# Shaping a minibinder for a LAGLIDADG endonuclease protein

A tyrosine on a loop of the target draws together side chains from both helices of the starting binder and from the loop between them. That target is a homing endonuclease LAGLIDADG domain-containing protein from Candidatus Wolfebacteria, possibly just one domain of it, and the binder is an 81-residue miniprotein.

Target sequence: MELWLIGVMLYWAEGGKSIRGIVRFSNSDPEMIKIIMAFFRKICRVPEEKFRGYIHIHPHLDYKKAEKYRSSIANIPLSKFYKTYRKMNRFSKNKKDNLPFGTFDVYILSTELFLKISGWARGIFGSYHK

Starting binder: MKLTEAQREFIREKARLVFQFFVDPGIDVSQPQVFEDLLSSVKDYLKRRGVELNEEVVEEAKRLIRERFEKELEKLERELQ

Computed backbone of the complex, before any changes:
Amino acid sequence: MELWLIGVMLYWAEGGKSIRGIVRFSNSDPEMIKIIMAFFRKICRVPEEKFRGYIHIHPHLDYKKAEKYRSSIANIPLSKFYKTYRKMNRFSKNKKDNLPFGTFDVYILSTELFLKISGWARGIFGSYHK
Amino acid sequence: MKLTEAQREFIREKARLVFQFFVDPGIDVSQPQVFEDLLSSVKDYLKRRGVELNEEVVEEAKRLIRERFEKELEKLERELQ
Repeated sequence: MELWLIGVMLYWAEGGKSIRGIVRFSNSDPEMIKIIMAFFRKICRVPEEKFRGYIHIHPHLDYKKAEKYRSSIANIPLSKFYKTYRKMNRFSKNKKDNLPFGTFDVYILSTELFLKISGWARGIFGSYHK
Repeated sequence: MKLTEAQREFIREKARLVFQFFVDPGIDVSQPQVFEDLLSSVKDYLKRRGVELNEEVVEEAKRLIRERFEKELEKLERELQ
């Protein structure tokens, strides 16, 4: 299935691989978010209650507008978004201020999903070493 | 029925890793949803290991997560001062 291959390779290129059990995909491009969400829903069959969103946005940009936009693109309710730690405002240096909707993160805390995606990627790489 | 020391250490280390991984992008780790998501992941781990999730086990898991998060949060707040 094309979506399966696209989703596995997109996750491998852009997704979080450093912490076992945390599936994270981060991108500013709404088309990348649409594709990865379709992969998670249609191929991985992730239950809707497991999705969480998070937005990285420059402090002087409109957070409320960004969260409405990201919620509509990913179809994740705003109640499922993690919130920014306010005491860490001084860590907002070097954020891209030319991104009016910031960068969107999708989180899924699932060891099973993490291992499944990792195993699929290994299988794809193995087929190209022959 | 209670957790083995190896299981307790796994929970402590997972809480530490989740804390660090969420703090780096700026997520507020004191949110109840963060705690509940980590607890759910720990319960899944314990179930796969054949551990019965009775009240005593679940409360011990919660305690270990809270203790580690509080320790890491205090450490972080000292570093921000």

All structures and binding changes here come from computation, not from experiment.

The tyrosine is target Y82, met by binder F22, I27, Q31, V34 and D37. Nearby, binder F21 rests against target I19, I22, R24 and Y107, while the backbone of binder residues 25 to 28 hydrogen-bonds to target Y54, K83 and Y85. Binder D37 and D44 form salt bridges with target R52 and K50.

Every replacement is made in the binder, and each mutant is compared with its parent, the best design so far.

## R48E

Does R48E improve complementarity with the target?

Result: No, predicted binding is about unchanged. In helix 2, R48 has no stable partner, and the glutamate only grazes target T111. Charge seems to matter little at this margin, and the parent is retained.

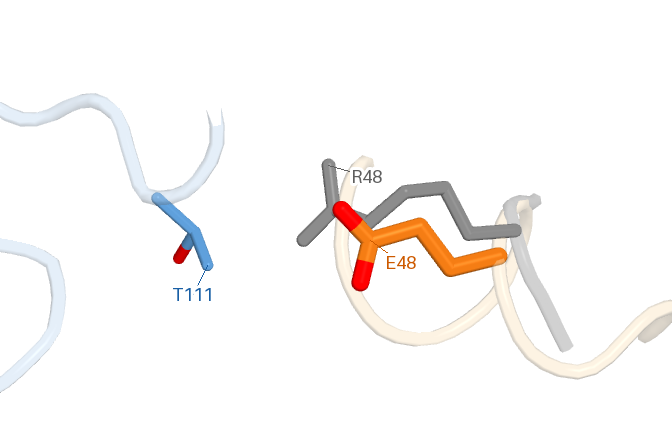
R48E near target T111, with the old side chain gray, the new one orange and target residues blue. Each close-up shows one of several predicted models, with close polar atoms joined by dashes; the text follows the consensus of the predictions, so the two can differ.

## V18F/G26F

What consequence does V18F/G26F have for binding?

Result: Predicted binding becomes weaker. In helix 1, V18 brushes target I22, whereas F18 lies against I22 and L109. In the loop, F26 keeps the glycine's backbone bonds and reaches target M88 and F91. The added contacts do not explain the loss, and neither replacement can be singled out.

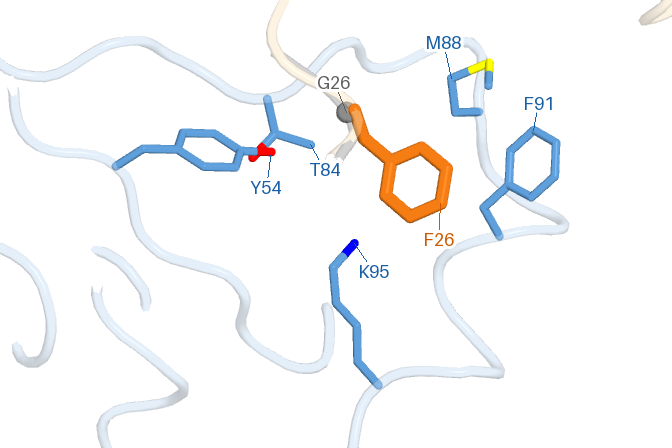
G26F with target Y54, T84, M88, F91 and K95.

## K14Q

Does the K14Q mutant bind more or less avidly than its parent?

Result: More avidly, by prediction. Both side chains skim target R20 and G21 from helix 1, and a faint contact with T111 disappears. Removing a positive charge beside an arginine plausibly relieves repulsion. Binder V18 and F22 also settle against target I22, and K14Q is carried forward.

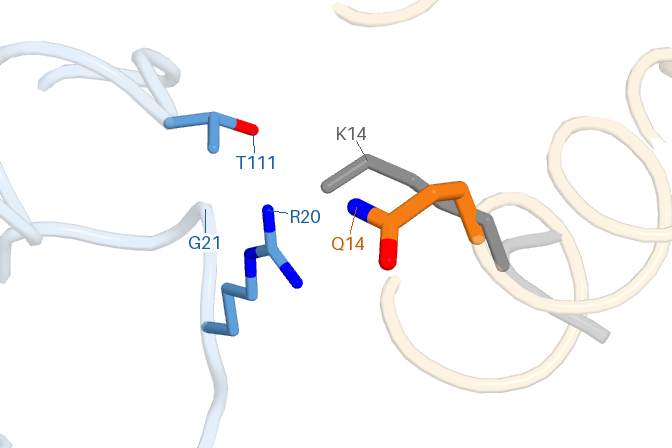
K14Q with target R20, G21 and T111.

## I27E

Does I27E damage the interface?

Result: Yes, modelled binding suffers. The loop isoleucine nestles among target Y54, Y82 and Y107, but the glutamate lies against K87 instead. The binder shifts, and residues 25 and 26 lose their backbone bonds to the target. A charge probably suits this aromatic cluster poorly.

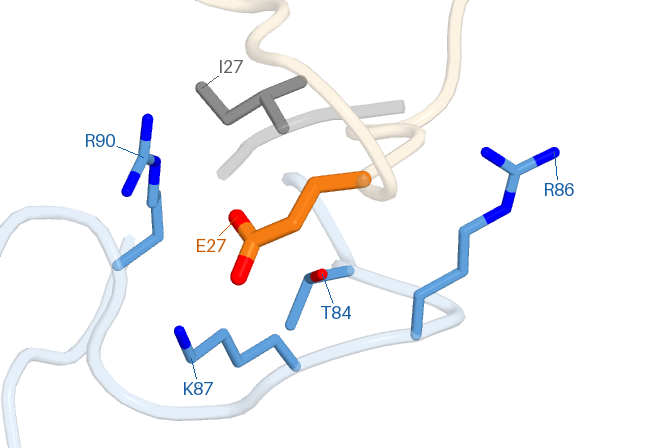
I27E with target T84, R86, K87 and R90, the old binder overlaid on the new pose.

## Q33H

Is the fit improved by Q33H?

Result: No, predicted binding worsens. This helix 2 position touches target R52 and Y82 either way, and histidine adds a hydrogen bond to the backbone of target S79. The contacts offer no reason for the decline.

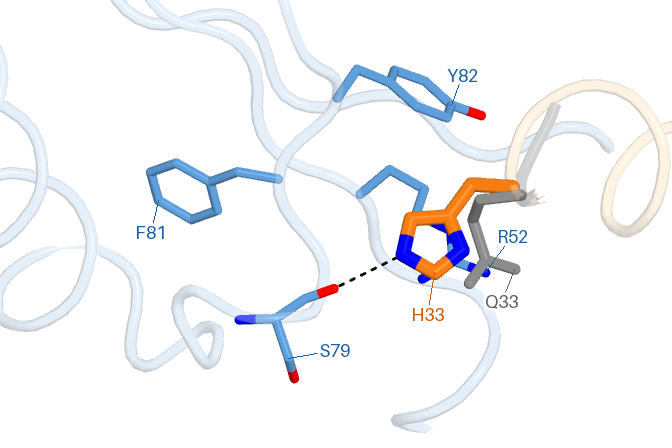
Q33H with target R52, S79, F81 and Y82.

## F19Y/R48E

What does F19Y/R48E do to binding?

Result: Computed binding becomes stronger, and both replacements enter the parent. Position 19 in helix 1 has no lasting target contact with either ring, and position 48 touches target E112 before and after. Elsewhere, binder V18 gains target L109 and the I27 backbone bonds to Y54, though F22 and D37 lose contacts. The effect may be indirect. R48E was neutral in an earlier parent, but F19Y is untested alone, so the credit remains unassigned.

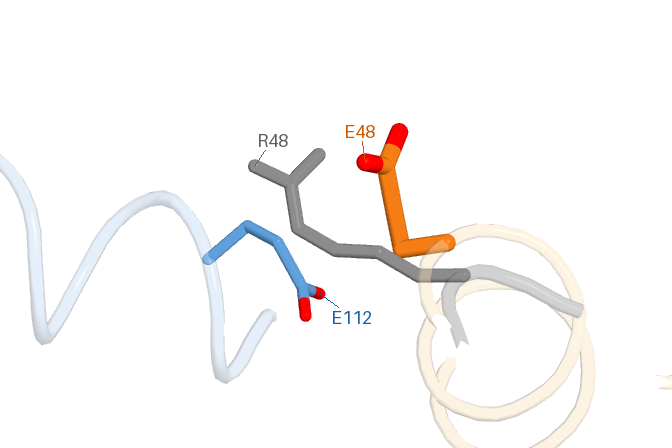
R48E beside target E112.

## F21Y/D37E

Does F21Y/D37E hold the target more or less avidly?

Result: Far less avidly, in the prediction. Binder F21 touches target I19 in this parent, and tyrosine adds I22 and a hydrogen bond to R24. E37 preserves the links to target R52 and Y82 and reaches L109. However, the I27 backbone loses its bond to Y54, and binder Q33 leaves R52. The larger side chains may unsettle their neighbours, though either could be responsible.

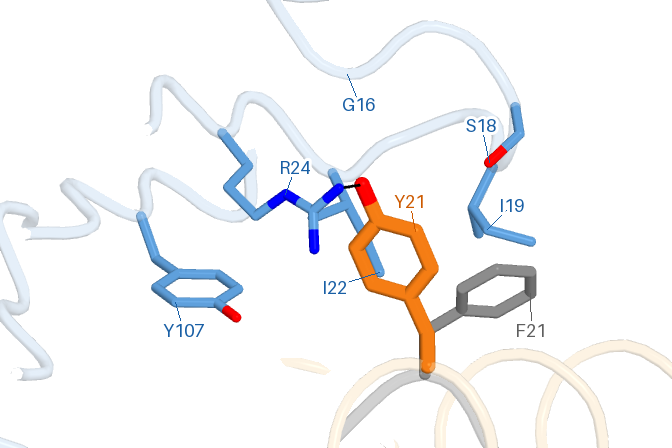
F21Y with target G16, S18, I19, I22, R24 and Y107.

## F21G/D44L

Is the interface harmed by F21G/D44L?

Result: No, binding is expected to hold, and the parent stays. Glycine leaves only faint contact with target I19 and I22, while leucine gives up the salt bridge to K50 and finds no new partner. Binder F22 gains I22, perhaps compensating. Neither the ring nor the bridge appears essential, although they are removed together here.

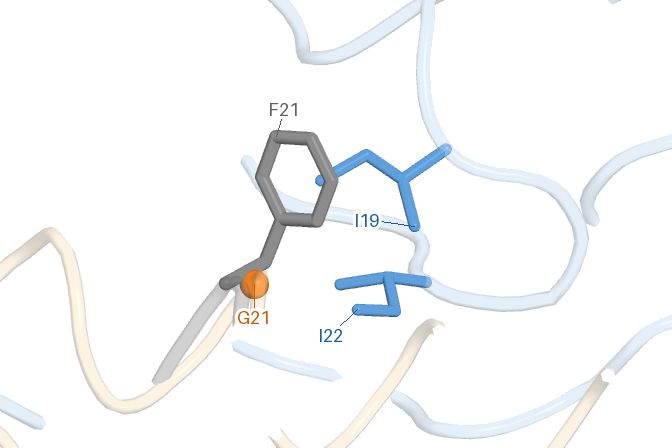
F21G with target I19 and I22.

## Q14K

Does Q14K make the surfaces more complementary?

Result: No, modelled binding worsens. In this parent, Q14 hydrogen-bonds to the backbone of target R20. Lysine merely skims R20, G21 and T111, and binder V18 and S41 lose hydrophobic partners. This reversal supports the inference that a neutral amide suits the spot better than a positive charge.

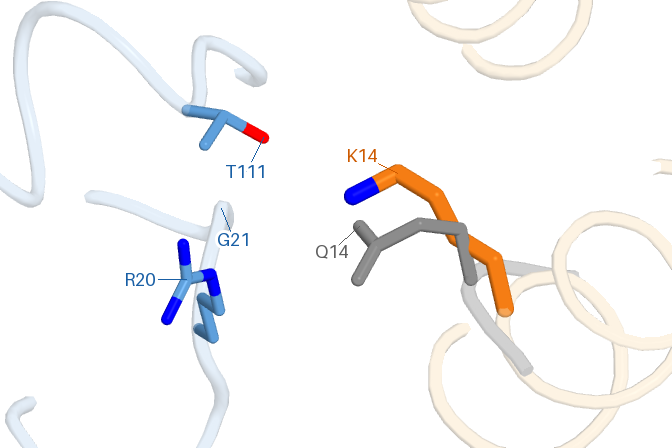
Q14K with target R20, G21 and T111.

## F22M

How does F22M affect binding?

Result: Predicted binding hardly changes, so F22 stays. From helix 1, the ring spans target Y82, Y107 and L109, whereas methionine keeps only Y82. Binder F21 picks up Y107 and Q14 engages R20 further, which may offset the loss.

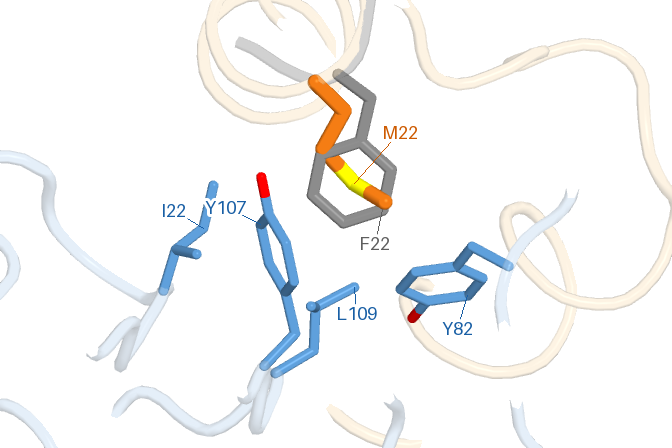
F22M with target I22, Y82, Y107 and L109.

## V18Y

Is V18Y a more or less avid binder than the parent?

Result: Much less avid, as computed. Tyrosine keeps the valine's contacts with target I22 and L109 and adds I19. Yet binder L17 loses I19, F22 loses Y82, and D37 loses its close fit against R52. The ring probably takes too much room, consistent with the weaker mutant containing V18F.

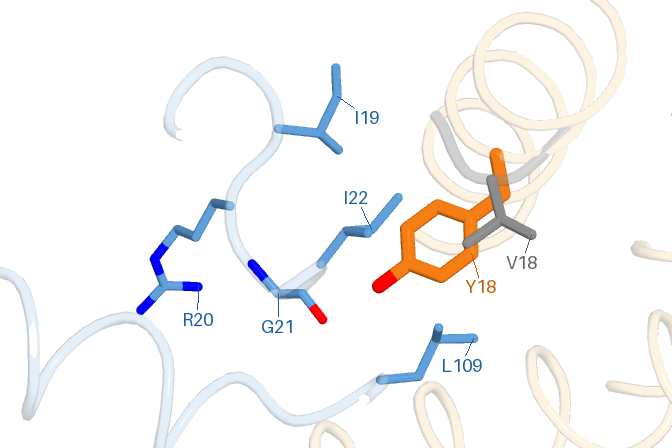
V18Y with target I19, R20, G21, I22 and L109.

## P25Q

Does P25Q hurt the interface?

Result: No, it is predicted to benefit binding and joins the parent. At the end of helix 1, proline bonds to target Y54 through its backbone. Glutamine keeps that bond, lies against target H56, and hydrogen-bonds to both R24 and H56. An amide can donate and accept hydrogen bonds, which likely suits this polar patch and outweighs contacts lost by binder V18 and I27.

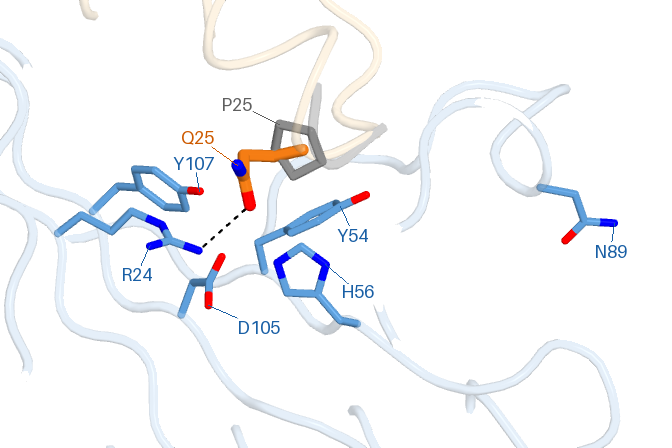
P25Q with target R24, Y54, H56, N89, D105 and Y107.

## D44E

Does D44E give a better match to the target?

Result: No, computed binding stays about level, and D44 is kept. The longer acid trades the salt bridge with target K50 for a hydrogen bond to S110 and contact with E112. Once again the bridge looks dispensable.

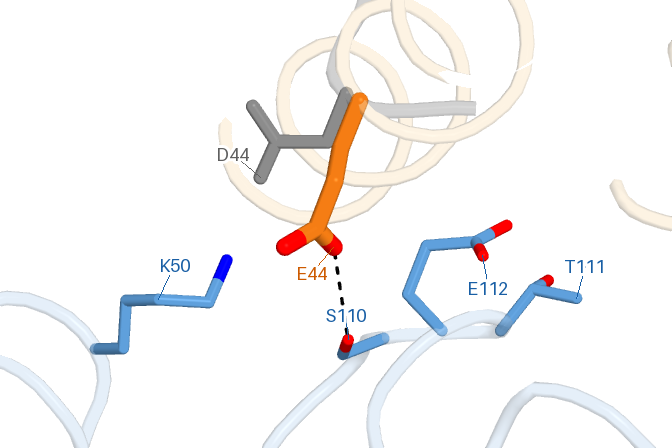
D44E with target K50, S110, T111 and E112.

## I27V/S41Y

What follows for binding from I27V/S41Y?

Result: It is predicted to weaken. Valine retains target Y54 and Y82 and gains a backbone bond to Y54, but loses Y107. In helix 2, S41 touches only target L109, while tyrosine also covers G21, S110 and T111, hydrogen-bonding to T111. Binder F22 and D37 lose L109, and Q14 loses its bond to R20. Either a smaller loop residue or a crowding ring could be the cause.

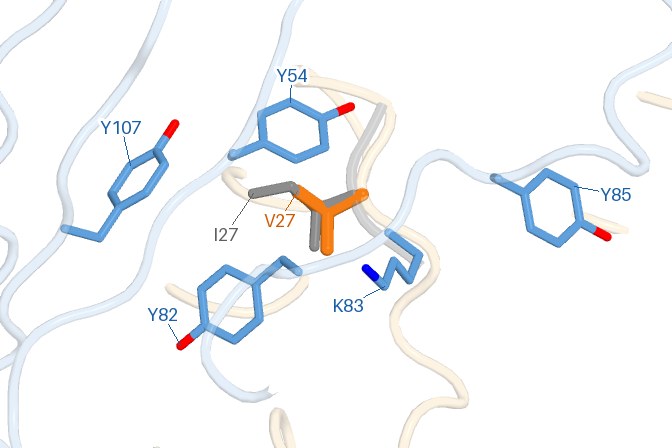
I27V with target Y54, Y82, K83, Y85 and Y107.

## S41F

Does S41F bind with greater or lesser avidity?

Result: Lesser, in the model. Like tyrosine, phenylalanine spreads from target L109 over G21, S110 and T111, and binder F22 and D37 again lose L109. With I27 intact, this suggests that a ring at position 41 is enough to disturb the fit.

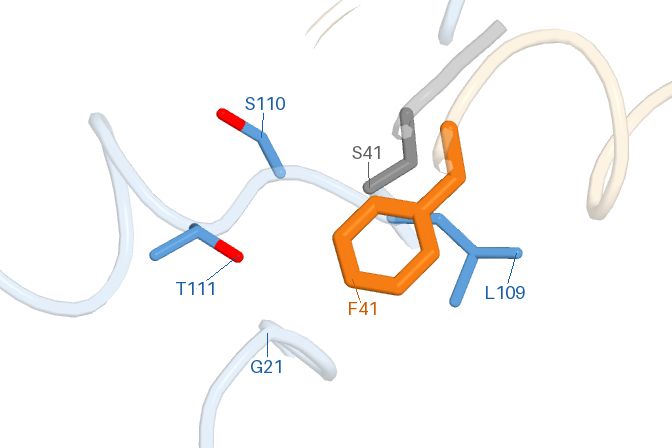
S41F with target G21, L109, S110 and T111.

## S41Q

Is S41Q damaging to the interface?

Result: No, predicted binding holds, without a gain that would displace the parent. Glutamine keeps target L109, touches S110, and hydrogen-bonds to T111 and the G21 backbone. Binder D37 loses L109, but F22 keeps it. A flexible chain seems to fit where rings do not.

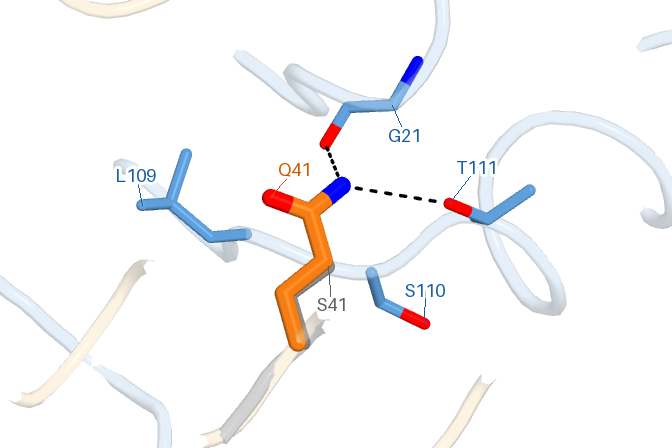
S41Q with target G21, L109, S110 and T111.

## What this target wants

The best design is K14Q/F19Y/P25Q/R48E. It is predicted to bind far better than the start, with a confidently modelled interface.

Final binder: MKLTEAQREFIREQARLVYQFFVDQGIDVSQPQVFEDLLSSVKDYLKERGVELNEEVVEEAKRLIRERFEKELEKLERELQ

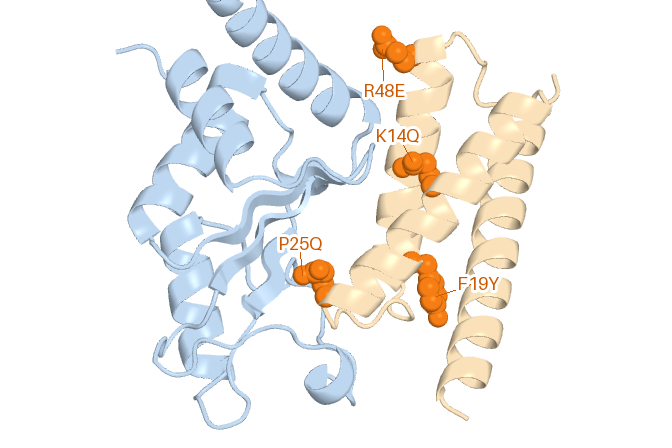
The whole final complex, with the target pale blue, the binder pale orange and side chains that differ from the start as orange spheres.

The predictions favor preserving the binder loop, with its backbone bonded to target Y54, K83 and Y85 and hydrophobic I27 among Y54, Y82 and Y107. Around target Y82, the best design also keeps Q31, Q33, V34, F22 (where methionine is tolerated) and D37, which pairs with target R52.

They favor glutamine at binder position 14, beside target R20, and at 25, facing target R24 and H56. Position 18 appears to need a compact hydrophobic residue, and 41 a small or flexible polar one. Y19 and E48 help as a pair for unclear reasons, while the F21 ring and the D44 salt bridge seem optional.

The predictions argue against lysine at 14, glutamate at 27, histidine at 33, aromatic rings at 18 or 41, and the F21Y/D37E pair. On this surface, a side chain that gains contacts often costs its neighbours theirs.